The starting design was a 66-residue helical minibinder, modelled against RfaH, a bacterial regulator of transcription and translation. It rested on the target through its first, second and fourth helices.

Target sequence: MTDPKWRAVYCKPRQESRAHMHLLNQDYRSFLPLVRTRRRVRGRDRTCIEPMFPRYLFIQLADYREDWGPIRSTRGVVGLVRLGDEVPIVPDDLIDELSIRHDDGGAIDLTAYQALKPNDKVEITAGPFAGYQGLYHARTGEQRAVILLEILNRQQKIQIPTQDIKRA

Starting binder: MPAFLSLEFLRNLTHPQIVLLLRYLQMSDEEIEAEIAELEKHADDPQARTQIQIARAILERSEAKR

Backbone model:
Amino acid sequence: MTDPKWRAVYCKPRQESRAHMHLLNQDYRSFLPLVRTRRRVRGRDRTCIEPMFPRYLFIQLADYREDWGPIRSTRGVVGLVRLGDEVPIVPDDLIDELSIRHDDGGAIDLTAYQALKPNDKVEITAGPFAGYQGLYHARTGEQRAVILLEILNRQQKIQIPTQDIKRA
Amino acid sequence: MPAFLSLEFLRNLTHPQIVLLLRYLQMSDEEIEAEIAELEKHADDPQARTQIQIARAILERSEAKR
């Protein structure tokens, strides 16, 4: 008896959730890793939940006796990923690491780790400017950044420790 | 933070780069090291640099598991 192994499934564009649902409905064990990111959509910042690997999800299959035929005909699925004639194995601990990082909202939260870019809205969390919102301008040292604040209809550049800035 | 940096890096890979990642995951550490040595002969090529980054991320993961 061989242990089931994780493998990658290639999905149709933007049909990862559809593929995942239909694979689950066929009693396959599948895993669609999701991330939470912040995107600028039509000029507005929005929090989005999206596949960590666009067009990919993972399925756990036994090597020897499981019928793999229905996978290719599943809605949203193109097929199993192949390297030549072989279907590569994804290590269990990588799948476990991705799975354990999903929070109670069902996603890996990447918003805290996204690099700030010029003109990103930020809030100052400590010091004499605590509570003010401004625009991230640039990084000026290992742990310092310049924030643009509007005071009396003029932009002013102030230097703030990066630990005292959060994305607004 | 190496695992988080690897996840952000992995998230931005293109389809051919994900296939390459899967290929490297099948390889031994010694085979991956040989691949890096060959790719470093072309380190001025951005594609080769990205391939080296993928290969090194897998080696770092393998070393952390020991």
């Amino acid at each position: 008896m061989t242990d089931p192994k994780w493998r990658a499934v290639y999905c149709k564009p933007r049909q990862e959730s559809r593929a995942h649902m239909h694979l689950l409905n066929q009693d396959y064990r599948s895993f669609l890793p999701l991330v939470r990111t912040r995107r600028r959509v039509r000029g507005r910042d929005r929090t989005c939940i999206e596949p960590m690997f666009p067009r990919y999800l993972f399925i756990q299959l036994a090597d020897y006796r499981e019928d793999w035929g229905p996978i290719r005909s599943t809605r949203g699925v193109v097929g199993l990923v192949r390297l030549g004639d072989e279907v590569p194995i994804v290590p269990d601990d990588l799948i476990d690491e991705l799975s354990i990082r999903h929070d109670d909202g069902g996603a890996i939260d990447l918003t805290a780790y996204q690099a700030l870019k010029p003109n990103d809205k930020v809030e100052i969390t400590a010091g004499p400017f605590a509570g003010y919102q401004g625009l991230y301008h640039a990084r000026t040292g290992e742990q310092r950044a310049v924030i643009l604040l509007e005071i009396l209809n003029r932009q002013q550049k102030i230097q703030i420790p990066t630990q005292d800035i959060k994305r607004a | 933070m190496p695992a988080f940096l690897s996840l952000e890096f992995l998230r931005n890979l293109t389809h051919p780069q994900i296939v390459l990642l899967l290929r490297y995951l099948q390889m031994s550490d010694e085979e991956i090291e040989a691949e890096i040595a060959e790719l470093e002969k072309h380190a001025d090529d951005p594609q080769a640099r990205t391939q080296i980054q993928i290969a090194r991320a897998i080696l770092e993961r393998s070393e952390a598991k020991r």

In helix 1, binder Leu7, Leu10 and Arg11 covered the region around target Met52 and Phe53, with Arg11 forming a salt bridge to Glu50. Helix 2 ran from target Tyr56, which hydrogen-bonded with binder His15, to the loop at target Ile89, whose backbone bonded with binder Gln26. In helix 4, binder Arg61 and Lys65 paired with target Asp93.

All structures and all shifts in binding were computed, and none was checked by experiment.

## Trial 1: positions 19, 26 and 61

With p.Val19Leu, p.Gln26Asn and p.Arg61Trp, the binder was predicted to bind better. Trp61 traded a salt bridge for packing against target Pro91, Asp93, Leu94 and Glu97, plus a hydrogen bond to Glu97. Leu19 took over from binder Arg23 against target Leu83, and Asn26 kept the backbone bond while adding packing on target Ile89. Burying the broad indole ring plausibly helped, though no mutation was tested alone. All three were carried forward.

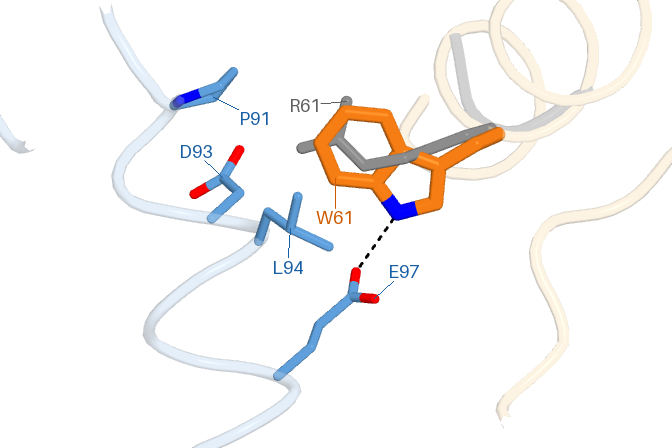
The p.Arg61Trp site, with the old side chain gray, the new one orange, and target Pro91, Asp93, Leu94 and Glu97 blue. Only one of the repeated predictions is pictured each time, with dashes for its possible hydrogen bonds; a bond that most other predictions lack is treated as absent in the text.

## Trial 2: positions 22, 23 and 25

Combining p.Leu22Val, p.Arg23Glu and p.Leu25Arg was expected to hurt badly, and the set was dropped. No reliable placement emerged for this variant. The leucines had rested on target Pro88 and Pro91, so shortening one and charging the other may have spoiled a nonpolar fit.

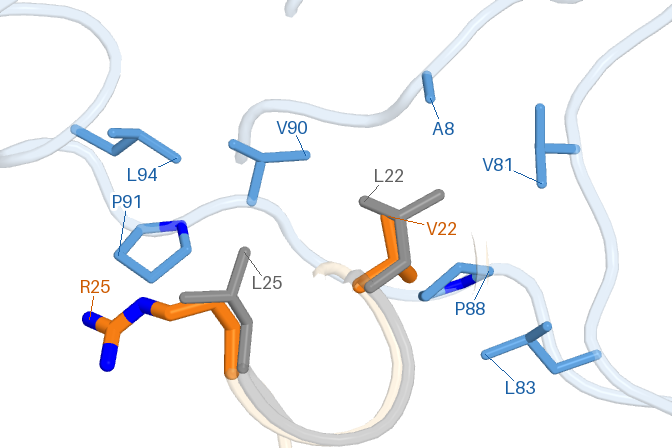
The p.Leu22Val and p.Leu25Arg sites, overlaid on the earlier pose near target Pro88 and Pro91.

## Trial 3: positions 10, 22 and 23

After p.Leu10Ile, p.Leu22Tyr and p.Arg23Lys, the modelled interface deteriorated sharply. Tyr22 reached beyond target Pro88 to Ala8, Tyr56, Phe58, Val81 and Val90, while Lys23, like arginine, only grazed Leu83. However, binder positions 7 and 10 both lost target Met52. The bulky ring may have disturbed the seating of helix 1, and none of these mutations advanced.

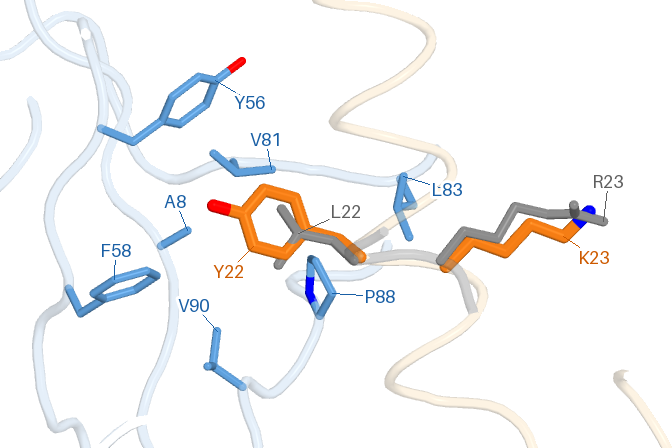
The p.Leu22Tyr and p.Arg23Lys sites beside target Tyr56, Val81, Leu83 and Pro88.

## Trial 4: positions 7, 19 and 22

A variant carrying p.Leu7Arg, p.Leu19Tyr and p.Leu22Met was far inferior by the score and was discarded. The binder shifted, and position 7 left target Met52, Arg101 and Leu110 for Gln114. Tyr19 still met target Leu83, and Met22 added Ala8 and Val90. Arginine probably suited that partly greasy, positively charged site poorly.

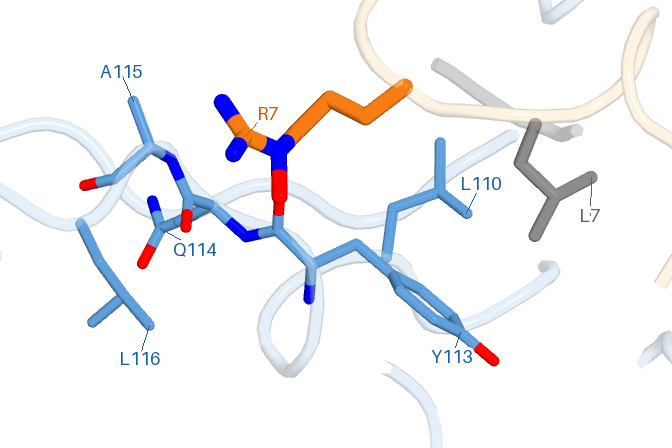
The p.Leu7Arg site near target Leu110 and Gln114, with the old binder overlaid on the new pose.

## Trial 5: positions 11, 15 and 18

The mutations p.Arg11His, p.His15Gln and p.Ile18Gln made binding less likely, by the model. His11 replaced the salt bridge with hydrogen bonds to target Glu50 and the Met52 backbone. Gln15 bonded to target Tyr10 but lost Tyr56, and Gln18 put a polar amide against Phe53 and Tyr56. A poorer match to these aromatic rings may explain the decline. The trial 1 design stayed in place.

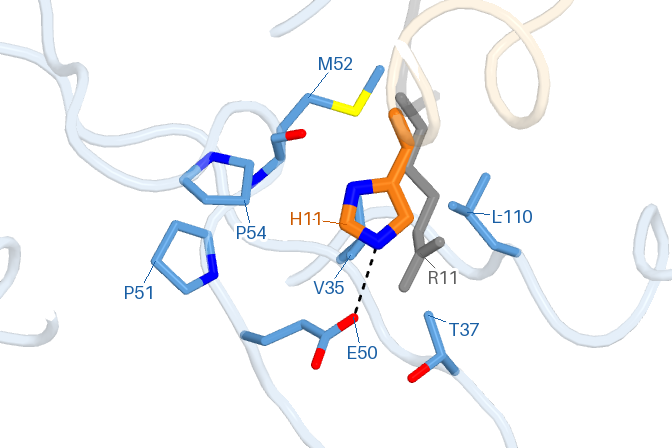
The p.Arg11His site among target Val35, Glu50, Met52 and Leu110.

## Trial 6: positions 7 and 65

The modelled interface improved with p.Leu7Pro and p.Lys65Arg. Pro7 kept target Arg101 and exchanged Met52 and Leu110 for Ile108. Position 65 moved its salt bridge from target Asp93 to Glu97, and binder Leu22 gained target Ala8. Proline is often comfortable at the start of a helix, but either mutation could have been responsible. This became the best design so far.

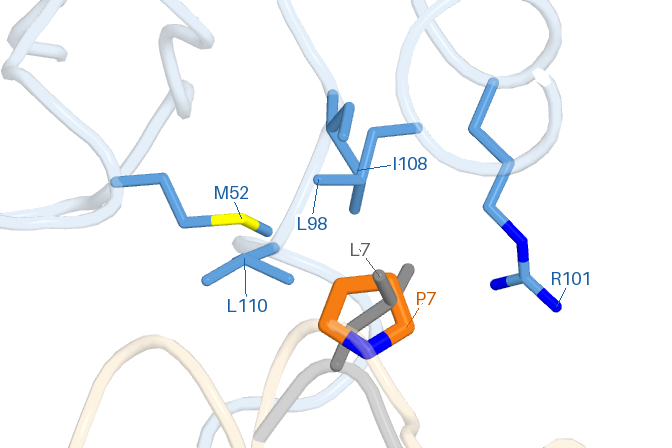
The p.Leu7Pro site near target Met52, Arg101, Ile108 and Leu110.

## Trial 7: positions 8, 23 and 62

Adding p.Glu8Ala, p.Arg23Lys and p.Ser62Arg gave a design superior by the score, and all three were kept. Position 8 gave up target Tyr113 and merely brushed Leu110. Lys23 still skimmed target Leu83, position 62 had no lasting contact before or after, and binder Leu10 lost target Met52. These contacts did not explain the gain.

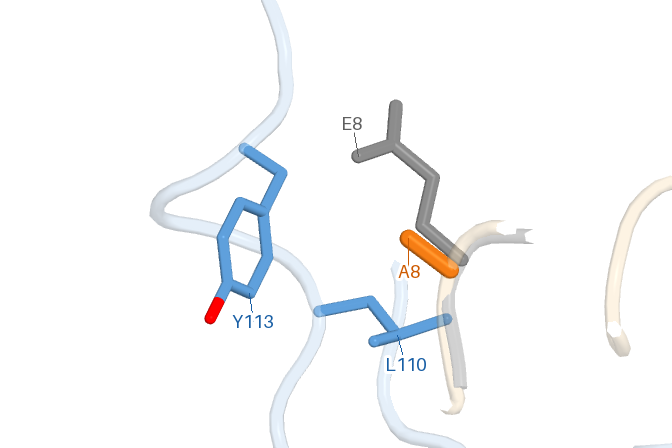
The p.Glu8Ala site beside target Leu110 and Tyr113.

## Trial 8: positions 11 and 50

Predicted binding hardly changed with p.Arg11Ala and p.Thr50Gly. Ala11 gave up the salt bridge to target Glu50 and most of the packing on Val35, Met52 and Leu110, while binder position 50 remained off the interface. Binder Leu10 regained target Met52, perhaps compensating. The trial 7 design was retained.

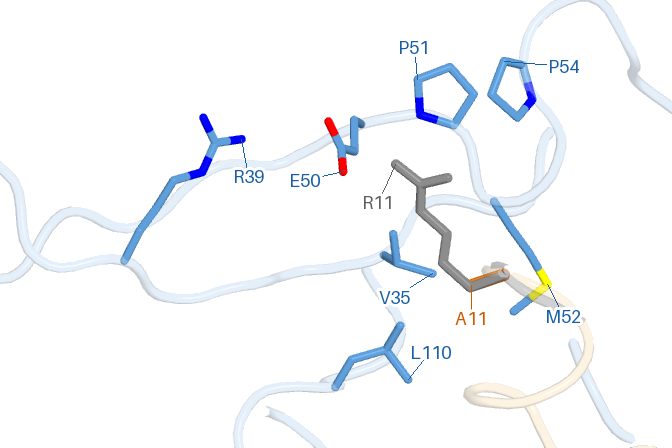
The p.Arg11Ala site facing target Val35, Glu50, Met52 and Leu110.

## Trial 9: positions 10 and 26

The pair p.Leu10Phe and p.Asn26Val was predicted to bind much worse and was set aside. Phe10 stayed on target Phe53, but binder Pro7 lost target Arg101 and Ile108. Val26, with no side-chain amide, lost the hydrogen bond to target Ile89, along with packing on Pro88. Crowding in helix 1 or the missing bond could have been the cause.

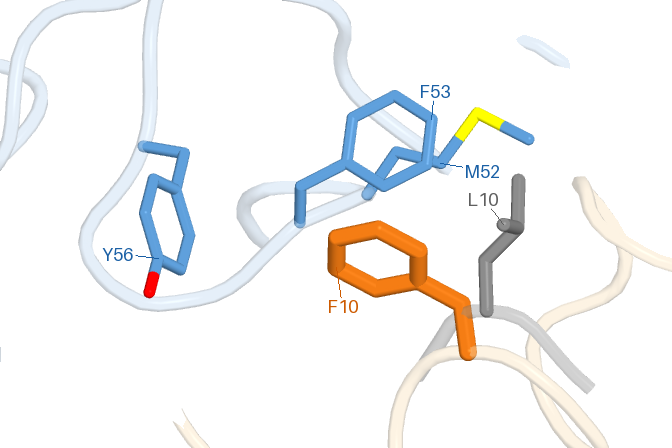
The p.Leu10Phe site near target Met52, Phe53 and Tyr56, with the old binder overlaid on the new pose.

## Trial 10: positions 26, 61 and 65

Together, p.Asn26Phe, p.Trp61Tyr and p.Arg65Tyr left the binder far less likely to bind, by the model. It adopted a different pose, with Phe26 on target Ala8, Tyr56 and Val81 instead of the Ile89 backbone. Tyr61 held only target Pro91, and Tyr65 lost the Glu97 salt bridge. Removing several polar anchors at once probably unseated it, and the variant was dropped.

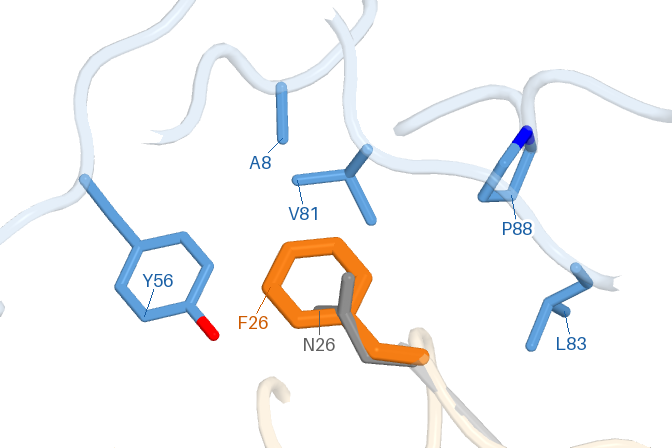
The p.Asn26Phe site near target Ala8, Tyr56 and Val81, with the old binder overlaid on the new pose.

## Trial 11: positions 11 and 31

With p.Arg11Ala and p.Glu31Gln, the design was about level by the score. Position 31, in helix 3, had no persistent target contact in either form. Ala11 again lost the bridge to target Glu50, suggesting that this charge pair added little. Neither mutation was adopted.

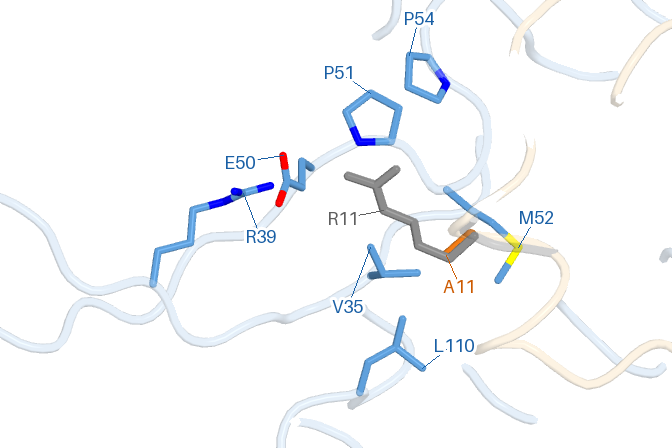
The p.Arg11Ala site near target Val35, Glu50 and Met52.

## Trial 12: positions 10, 11 and 22

Introducing p.Leu10Phe, p.Arg11Tyr and p.Leu22Val was expected to hurt greatly. Phe10 kept target Phe53, but Tyr11 left its predecessor's partners for Pro54, and Val22 lost target Ala8. The pose moved, pulling binder Trp61 off target Pro91 and Glu97. Since alanine had been tolerated at 11, added bulk or the shorter residue at 22 seemed likelier causes than the lost charge. The set was discarded.

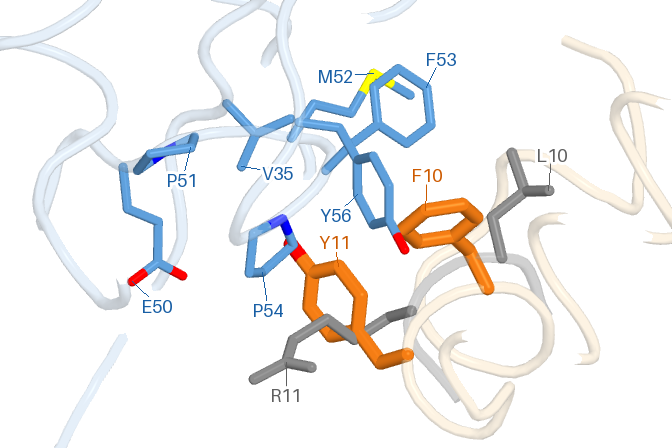
The p.Arg11Tyr and p.Leu10Phe sites near target Phe53 and Pro54, with the old binder overlaid on the new pose.

## Trial 13: positions 8, 22 and 26

The variant with p.Ala8Gln, p.Leu22Ala and p.Asn26Asp was predicted to bind far worse and was not kept. The model could not place it with confidence. Alanine presumably fell short of target Ala8 and Pro88, and aspartate cannot donate a side-chain hydrogen bond to the Ile89 backbone as asparagine can.

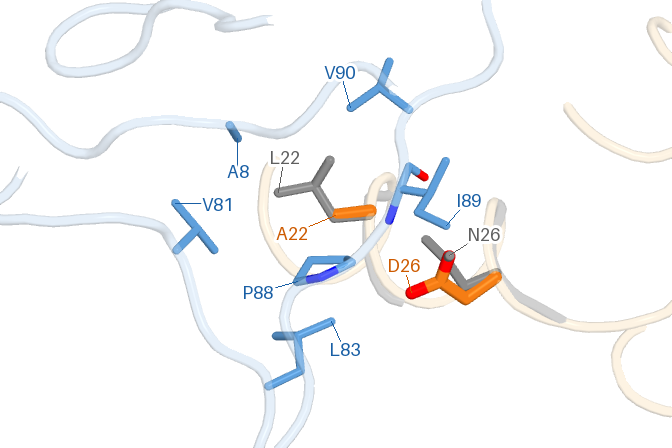
The p.Leu22Ala and p.Asn26Asp sites, overlaid on the earlier pose near target Ala8, Pro88 and Ile89.

## Trial 14: positions 11, 12 and 18

The modelled interface held roughly steady under p.Arg11Ala, p.Asn12Thr and p.Ile18Thr. Ala11 again shed its salt bridge, and position 12 stayed clear of the target. Thr18 kept target Tyr56 but lost Phe53, which binder Leu21 picked up, possibly offsetting the loss. The best design so far was unchanged.

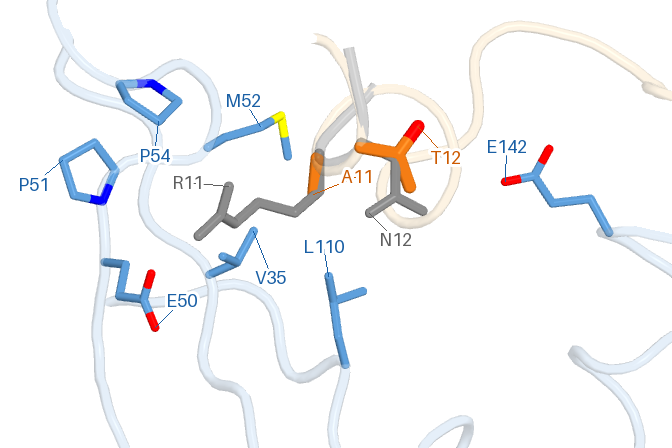
The p.Arg11Ala and p.Asn12Thr sites near target Glu50, Met52 and Leu110.

## Trial 15: positions 19, 22 and 23

The combination of p.Leu19Arg, p.Leu22Thr and p.Lys23Arg was inferior by the score and went no further. Arg19 swapped packing on target Leu83 for a hydrogen bond to the Arg82 backbone, leaving Arg23 to cover Leu83. Thr22 kept target Pro88 but lost Ala8. Polar groups probably served this nonpolar patch less well than the leucines had.

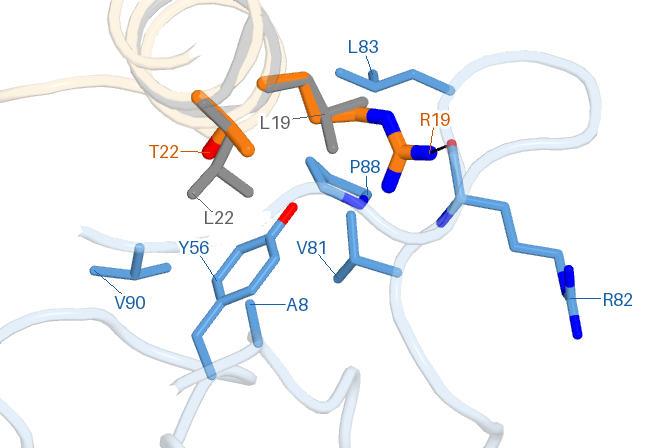
The p.Leu22Thr and p.Leu19Arg sites near target Ala8, Arg82, Leu83 and Pro88.

## Trial 16: positions 20 and 60

Making p.Leu20Ala and p.Glu60Val was expected neither to help nor to hurt appreciably. That was consistent with both positions lacking stable target contacts before and after. Neither mutation was carried forward.

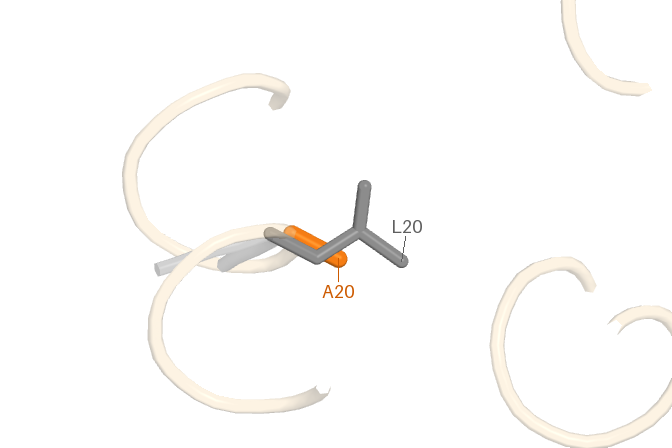
The p.Leu20Ala site, with the old binder overlaid on the new pose and no target residue near enough to draw.

## The resulting design

The best design overall came from trial 7 and was predicted to bind far better than the start, with a confidently modelled interface. It carried p.Leu7Pro, p.Glu8Ala, p.Val19Leu, p.Arg23Lys, p.Gln26Asn, p.Arg61Trp, p.Ser62Arg and p.Lys65Arg.

Final binder: MPAFLSPAFLRNLTHPQILLLLKYLNMSDEEIEAEIAELEKHADDPQARTQIQIARAILEWREARR

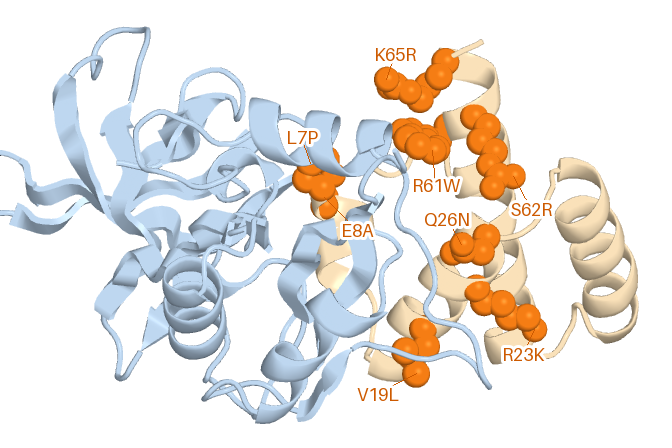
The final complex, with the target pale blue, the binder pale orange and the mutated side chains as orange spheres.

Because mutations always came in groups, the preferences at each position remained inferences. In helix 2, the predictions favored leucines at binder positions 19, 22 and 25, against target Leu83, Pro88 and Pro91. Every variant that replaced Leu22, with something larger or smaller, fared worse. They also favored binder His15 against target Tyr56 and an amide at 26 bonding to the target Ile89 backbone.

In helix 4, they favored tryptophan at 61, spanning target Pro91 to Glu97, and arginine at 65 pairing with Glu97. In helix 1, they favored proline at 7 against target Arg101 and Ile108, and leucine at 10 against target Phe53. The salt bridge from binder Arg11 appeared dispensable.

The predictions argued against bulky aromatics at binder positions 10, 11, 22 and 26, and against charges at 7, 19, 25 and 26. This target appeared to prefer snug, moderately sized nonpolar side chains, one broad ring over its helix, and a few well-placed polar bonds.